The target was a putative glutaredoxin from Peptoniphilus.

Target sequence: MIRLYETPLCPDCIEAKKELREKNIPYEDINITETIGNLKEFMKLRDEHPAFDSVKEKGQIGVPAFIKEDGTVAFSVEEL

Starting antibody Fv, numbered sequentially along each chain: VH: QITLKESGPTLVKPTQTLTLTCTVSGFSLTDKAVHWIRQPPGKALEWLGVIWVTGDTKYNAAFMSRLTITKDNSKNQVVLTMNNMDPVDTATYYCARRASASDALEYWGQGTLVTVSS VL: DIQMTQSPSSLSASVGDRVTITCKASQDIGYKLAWYQQKPGKAPKLLIEDANSRATGVPDRFSGSGYGTDFTFTISSLQPEDIATYFCQQKRRKPYTFGQGTKLEIK

The predicted pose of the binder on its target:
């Protein structure tokens, strides 16, 4: 199952969830602004996973982020 | 090195079907979607559609009745088919891929000019 | 569909000048705007993504700003190699739409 790191404060995340619903793609929702635990989980991922290197260089948060079952990261529903 | 390259006929007669092939290198079609965009001479770019890694498509409604995008992952090829071509469809056709972390189109093919005339 | 209107349609400037191009969206697009450079016979080249972030390898004389509906692209000191047409594109929702372009010439 895909893990989605997101926040409802991000318009791109809202649009991504709409598209996932339209395509009936199942996912686990991890709202990074809901709990400190979720935020810590995302920060560890962002700090450690190479897919976020460009995101960090540009000072971006990196949401929505989709973690596929094989551990690869996507930043667009187009790549699921 | 990421590359995309469009190939196909440069001249098509009105009412004929256009078929263009985008051949990709440096990434897998199982990892990244491919977009098609065209540019009529001297005019703005027009987004035509996208094929997702799953093979699902989304088309610009203006072209949706005549447009089909398919792919063959093993051949690294994405195919644009556009039916019932008209002289107004004369344009340079591009395939493109998004940047790694944003929806901006960072990688473009060189484009192929398709002329539709009698 | 979201309409993108660029201004001006063309402009002529001298080497070293500050050049400013504007783009207006018909609806709020947040920061979801990109700027491209296109030279004759070539594909567009991405310069600015997400309104103000330079793409990799793009010189820092190119910059962007704006949020919502009104966006600005600036070349701080025009160089001869900057002769091109410049386009904005909204990427808030499909279909992605482009401005009509601004043709930049050197006096």
């Amino acid at each position: 199952m895909i893990r989605l790191y997101e926040t409802p404060l991000c318009p791109d995340c809202i649009e991504a969830k709409k598209e996932l619903r339209e395509k009936n793609i199942p996912y686990e929702d991890i709202n990074i602004t809901e709990t400190i635990g979720n935020l810590k989980e995302f920060m560890k991922l962002r700090d450690e996973h190479p897919a976020f290197d460009s995101v960090k260089e540009k000072g971006q948060i990196g949401v929505p982020a989709f973690i596929k079952e094989d551990g690869t990261v996507a930043f667009s529903v187009e790549e699921l | 090195q990421i590359t995309l390259k469009e190939s196909g006929p440069t001249l098509v007669k009105p009412t004929q079907t256009l078929t263009l092939t985008c051949t990709v290198s440096g990434f897998s079609l199982t990892d990244k979607a491919v977009h098609w965009i065209r540019q009529p001479p001297g005019k703005a770019l027009e987004w035509l559609g996208v094929i997702w890694v799953t093979g699902d498509t989304k088309y610009n409604a203006a072209f949706m009745s005549r447009l089909t995008i398919t792919k063959d992952n093993s051949k690294n090829q994405v195919v644009l088919t556009m039916n019932n071509m008209d002289p107004v469809d004369t344009a340079t056709y591009y395939c493109a891929r998004r940047a790694s972390a944003s929806d901006a189109l960072e990688y473009w093919g060189q484009g192929t000019l398709v002329t539709v005339s009698s | 569909d979201i309409q993108m209107t660029q201004s001006p349609s063309s402009l002529s400037a001298s080497v070293g000048d500050r050049v400013t191009i504007t783009c207006k969206a018909s609806q709020d697009i947040g920061y979801k705007l990109a700027w491209y450079q296109q030279k004759p016979g070539k594909a567009p080249k991405l310069l600015i993504e997400d309104a103000n972030s330079r793409a990799t390898g793009v010189p820092d004389r190119f910059s962007g700003s704006g949020y919502g509906t009104d966006f600005t692209f600036t070349i701080s000191s025009l160089q001869p190699e900057d002769i091109a047409t410049y386009f904005c594109q909204q990427k808030r929702r499909k279909p992605y739409t482009f401005g009509q372009g601004t043709k930049l010439e050197i006096k």

All structures and binding outcomes reported here were computed, and none was measured.

## Candidate 1

The replacements H:W52Y, H:T54S and H:S100T (H: and L: mark the binder's heavy and light chains; target residues carry no prefix) far outperformed the starting design in silico. In CDR-H2, tyrosine kept the tryptophan's packing against K23, V77 and E78 and added a hydrogen bond to E19, while H:S54 formed a backbone hydrogen bond with L80. H:T100 only grazed the target, and L:R92 gained a salt bridge to E15. The new polar contacts plausibly helped, although no replacement was isolated. This candidate became the template, the best design so far and the basis for further changes.

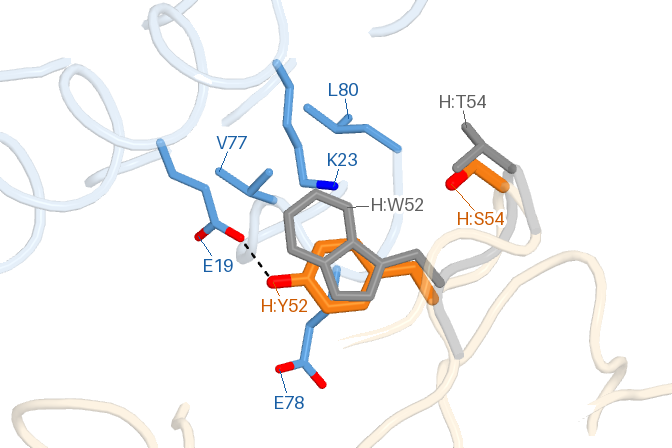
H:W52Y and H:T54S beside E19, K23, V77, E78 and L80, with old side chains gray, new ones orange and target residues blue. Only one of the repeated predictions is pictured each time, with dashes for its possible hydrogen bonds; a bond that most other predictions lack is treated as absent in the text.

## Candidate 2

With H:Y52W, H:V53G and L:K32R, the design underperformed the template by a wide margin in silico. H:Y52 had bonded to E19, H:V53 had lain against E79 and bonded to the E78 backbone, and L:K32 had paired with D12. The candidate could not be placed reliably, so its contacts were unknown, though glycine may have loosened CDR-H2.

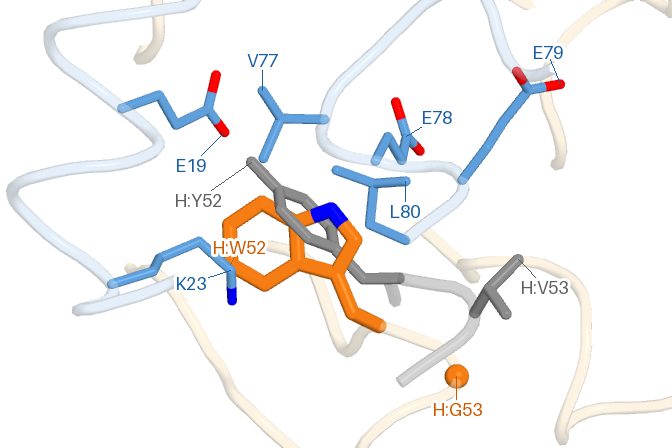
H:Y52W and H:V53G with E19, K23 and V77 to L80.

## Candidate 3

Combining H:S54D with L:K91H produced a design that outperformed the template in silico. Aspartate exchanged the serine's backbone bond to L80 for a salt bridge with K23, while L:H91 brushed D12 where lysine had made no lasting contact. Elsewhere, H:E106 paired with K58 and L:Y31 lost its bond to D12. Matching the charge of K23 was a plausible benefit, and both replacements passed into the new template.

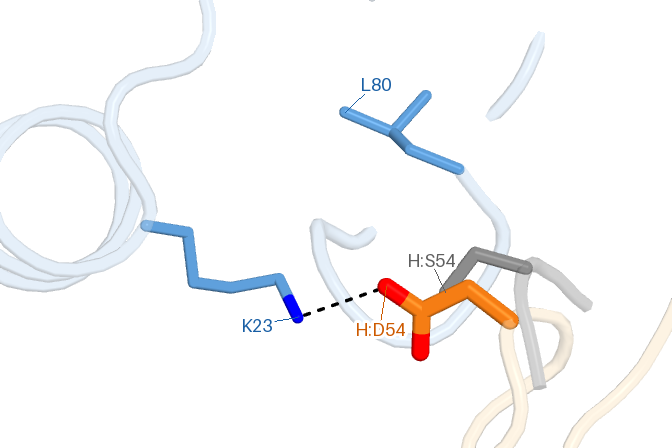
H:S54D shown with K23 and L80.

## Candidate 4

The pair H:K32Y and H:E106A underperformed in silico. Tyrosine in CDR-H1 still rested against E79 but could not reproduce the lysine's salt bridge, and alanine in CDR-H3 gave up the bridge to K58. Packing on F75 also disappeared. A new pairing of L:R92 with D12 apparently did not compensate.

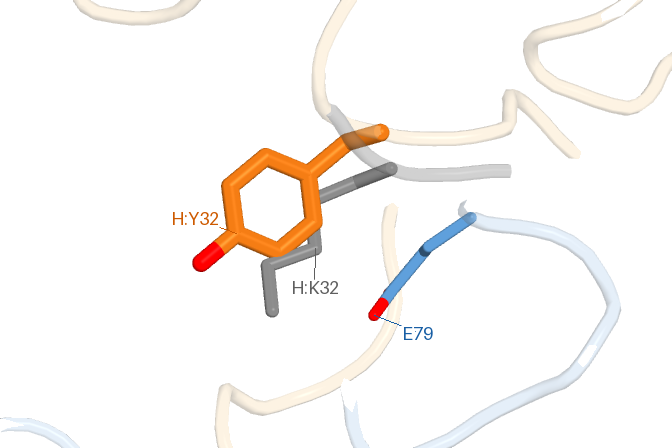
H:K32Y next to E79.

## Candidate 5

A design carrying H:A33K, H:Y52E and H:R98Y greatly underperformed in silico. In the template, all three positions had packed against E78, and H:R98 had formed salt bridges with E78 and E79. No dependable pose emerged for the candidate. Crowding at the small alanine's site, a glutamate facing acidic residues and loss of the arginine's charge were all possible causes.

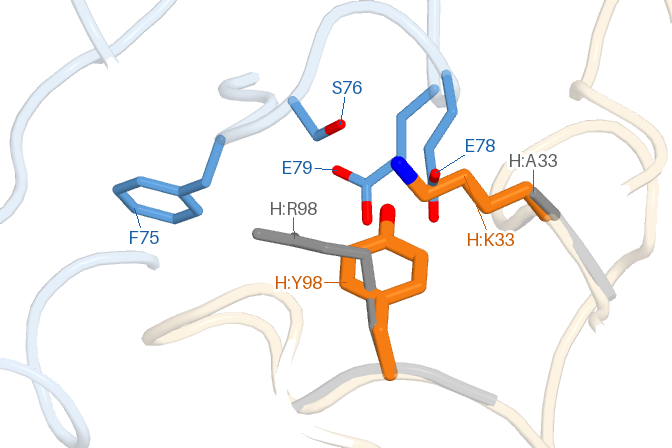
H:R98Y and H:A33K, overlaid on the template's pose, near F75, S76, E78 and E79.

## Candidate 6

Introducing H:A101G and L:S53F left performance in silico about level with the template, which was retained. Glycine lost the alanine's packing on F75. In CDR-L2, phenylalanine traded a hydrogen bond to the K58 backbone for packing on G59 and Q60. These changes may have cancelled out, or each may have mattered little.

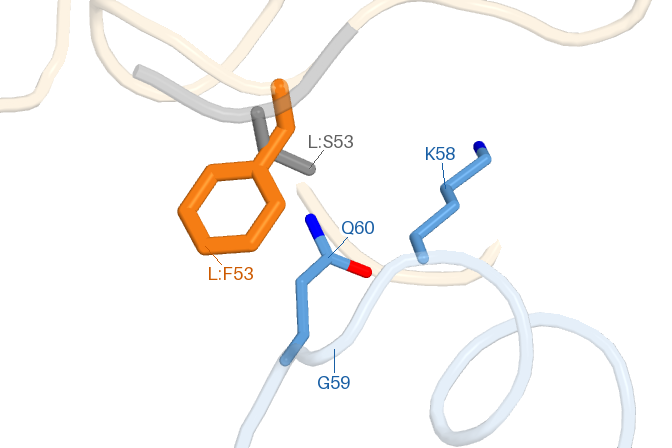
L:S53F alongside K58, G59 and Q60.

## Candidate 7

Together, H:D103N and L:S53T outperformed the template in silico. H:D103 had held a negative charge near D12 and E78, whereas the similarly sized, neutral asparagine lightly touched these residues and S76. L:T53 packed on Q60 instead of bonding to the K58 backbone, and L:K32 gained contact with P11. Relief of repulsion was a likely contributor, even though H:R98 lost its bridge to E78. This candidate became the template.

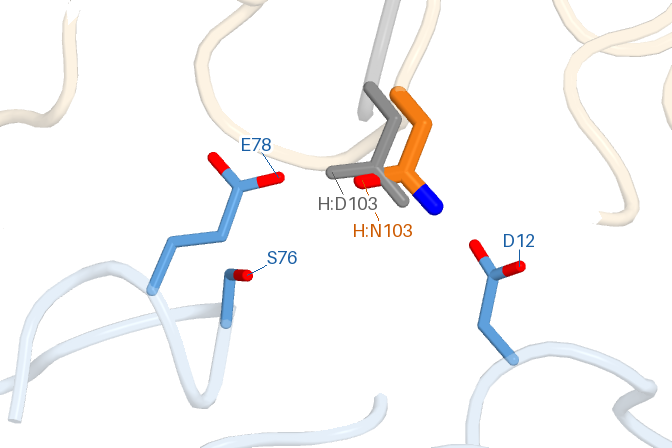
H:D103N among D12, S76 and E78.

## Candidate 8

After H:D56W, H:N103M and L:K94V, the design underperformed in silico. Tryptophan packed on E22 and K23, and methionine on E78, but the salt bridges from H:D56 to K23 and from L:K94 to E78 were gone. Nonpolar contact seemed a poor substitute on this charged surface, although new bridges elsewhere made the explanation incomplete.

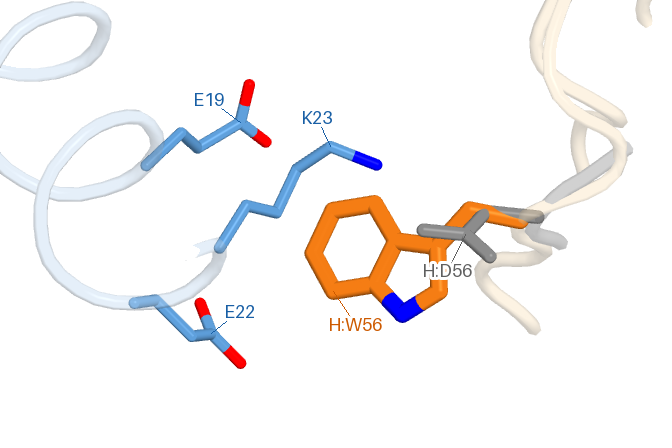
H:D56W with E19, E22 and K23.

## Candidate 9

The candidate bearing H:Y52T and H:T100N underperformed markedly in silico. H:T52 retained packing on E78 but no longer reached E19 or V77. H:N100 kept the hydrogen bond that threonine had made to the target's S54, yet lost the packing on F75. Either loss, of the long aromatic side chain or of threonine's methyl group, could have contributed.

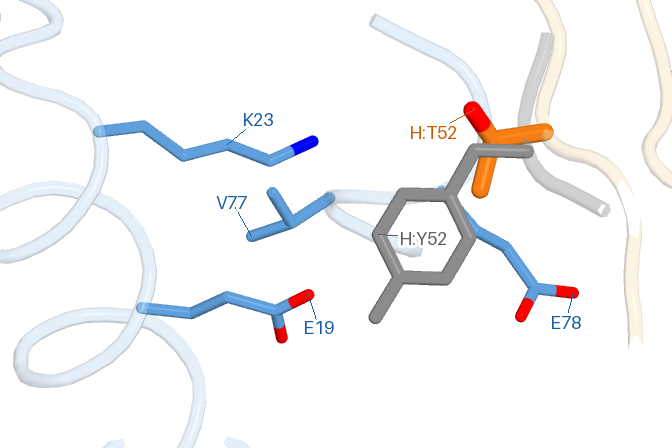
H:Y52T beside E19, K23, V77 and E78.

## Candidate 10

H:V50K with L:R92Y roughly matched the template in silico, and neither was carried forward. Lysine formed a salt bridge with E78, which valine had only skimmed, while L:K94 switched from E78 to E19. E78 thus exchanged one lysine partner for another. Tyrosine preserved the arginine's packing on P11 and E15 without its salt bridge, so gains and losses may have balanced.

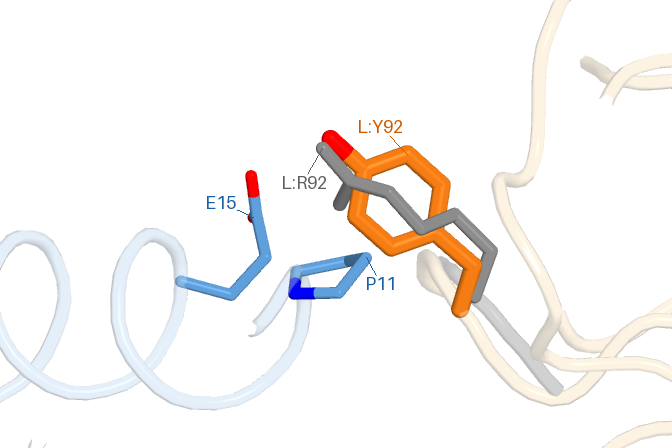
L:R92Y against P11 and E15.

## Candidate 11

In silico, the combination of H:V50Y and H:D54Y underperformed by a large margin. H:Y50 packed on E78 more fully than valine had, but L:K94 lost its bridge to that residue. H:Y54 lay against L80 in place of the aspartate's pairing with K23. The rings probably could not make up for the charge pairs lost.

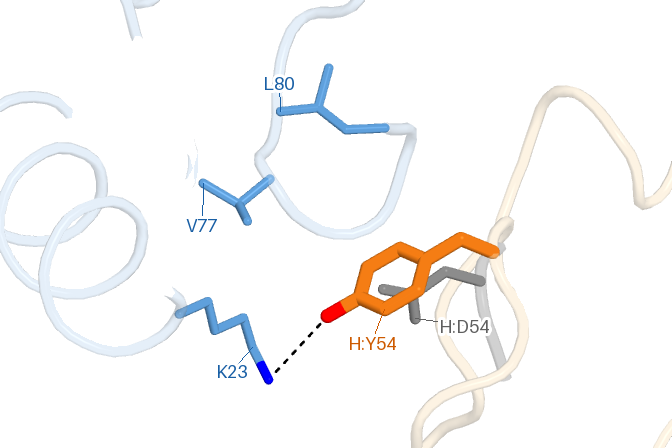
H:D54Y with K23, V77 and L80.

## Candidate 12

The adjacent CDR-H3 replacements H:T100S and H:A101F underperformed in silico. Serine lost threonine's hydrogen bond to the target's S54 and most of its contact with F75. Phenylalanine packed on S54, V55 and F75, far more than alanine had, but the bridge from H:E106 to K58 and the bond from L:E49 to Q60 disappeared. The larger ring may have disturbed these polar contacts.

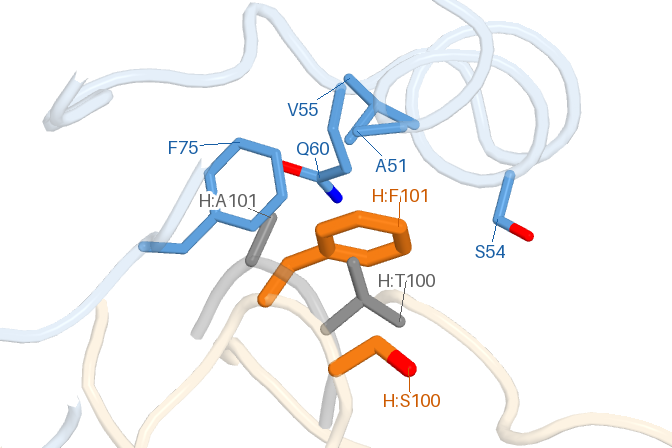
H:A101F and H:T100S near A51, S54, V55, Q60 and F75.

## Candidate 13

When H:K32H and H:N103T were introduced, the design underperformed in silico. Histidine, largely uncharged at neutral pH, offered E79 a hydrogen bond instead of a salt bridge, and H:R98 also lost its bridge to E79. H:T103 kept only the faint contact with D12. As with candidate 4, the result suggested that E79 favored a positive partner in CDR-H1.

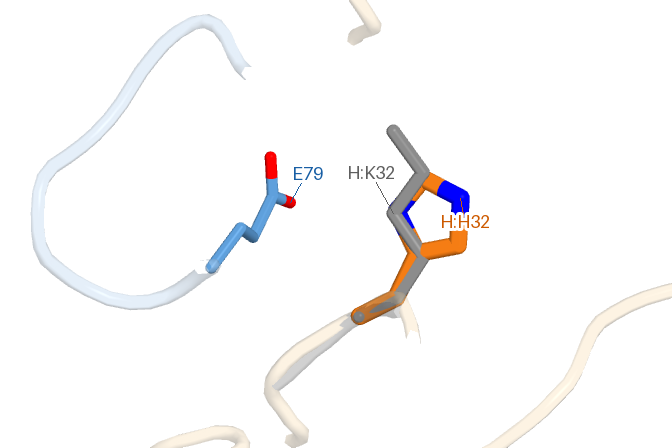
H:K32H facing E79.

## Candidate 14

The set H:V53H, H:D56E and L:R93N substantially underperformed in silico. Histidine extended the valine's contacts to L80, and glutamate preserved the bridge to K23, but asparagine abandoned the arginine's bridge to E15. E78 also lost its packing with H:A33 and its hydrogen bond from H:H35, perhaps because the bulkier H:H53 shifted its seating.

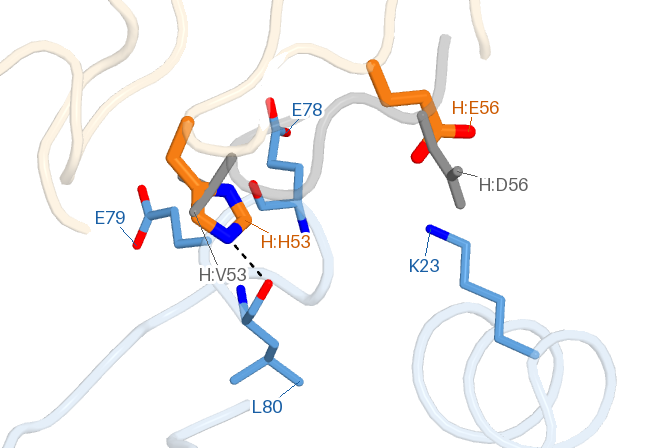
H:V53H and H:D56E with K23, E78, E79 and L80.

## Candidate 15

Pairing H:D54R with H:R98N gave a design that far underperformed the template in silico. H:R54 packed on I25 and L80 but, being positive, could not replace the aspartate's bridge to K23. The short, neutral H:N98 lost the packing on S76 and the bridge to E79. Contacts with K58 and P11 were also lost, suggesting a wider disturbance.

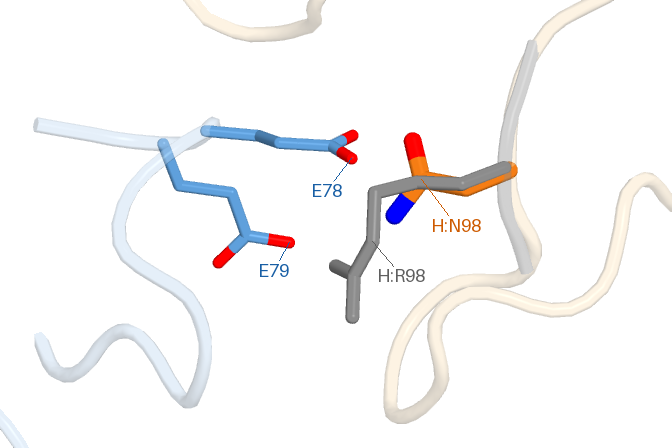
H:R98N near E78 and E79, with the template overlaid on the candidate's pose.

## The preferred design and its interface

Candidate 7 was the best design overall and far outperformed the start in silico, with a confidently predicted interface. Relative to the start, it carried H:W52Y, H:T54D, H:S100T, H:D103N, L:S53T and L:K91H.

Final sequence: VH: QITLKESGPTLVKPTQTLTLTCTVSGFSLTDKAVHWIRQPPGKALEWLGVIYVDGDTKYNAAFMSRLTITKDNSKNQVVLTMNNMDPVDTATYYCARRATASNALEYWGQGTLVTVSS VL: DIQMTQSPSSLSASVGDRVTITCKASQDIGYKLAWYQQKPGKAPKLLIEDANTRATGVPDRFSGSGYGTDFTFTISSLQPEDIATYFCQQHRRKPYTFGQGTKLEIK

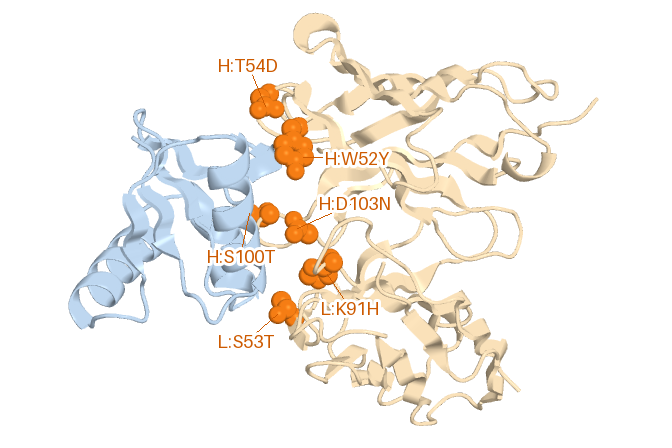
The whole final complex, with the target pale blue, the binder pale orange and side chains that differ from the start as orange spheres.

The predictions favored a binder that matched the target's charges locally, although replacements always came in groups and each positional preference remained an inference. E79 was best served by positive residues at H:K32 and H:R98, and E78 by the small H:A33, the hydrogen-bonding H:H35, the compact H:V53 and a lysine such as L:K94. L:K32, L:R92 and L:R93 supplied positive partners for D12 and E15, though tyrosine was tolerated in place of L:R92 alongside H:V50K. The target's lysines called for acids: H:D54 and H:D56 at K23, and H:E106 and L:E49 at K58.

Among uncharged residues, the predictions favored H:Y52 spanning E19, V77 and E78, H:T100 against S54 and F75, and H:N103 instead of an acid near D12 and E78. They generally disfavored shortening H:Y52, crowding the residues around E78, and trading salt bridges for bulky side chains, even where those added packing.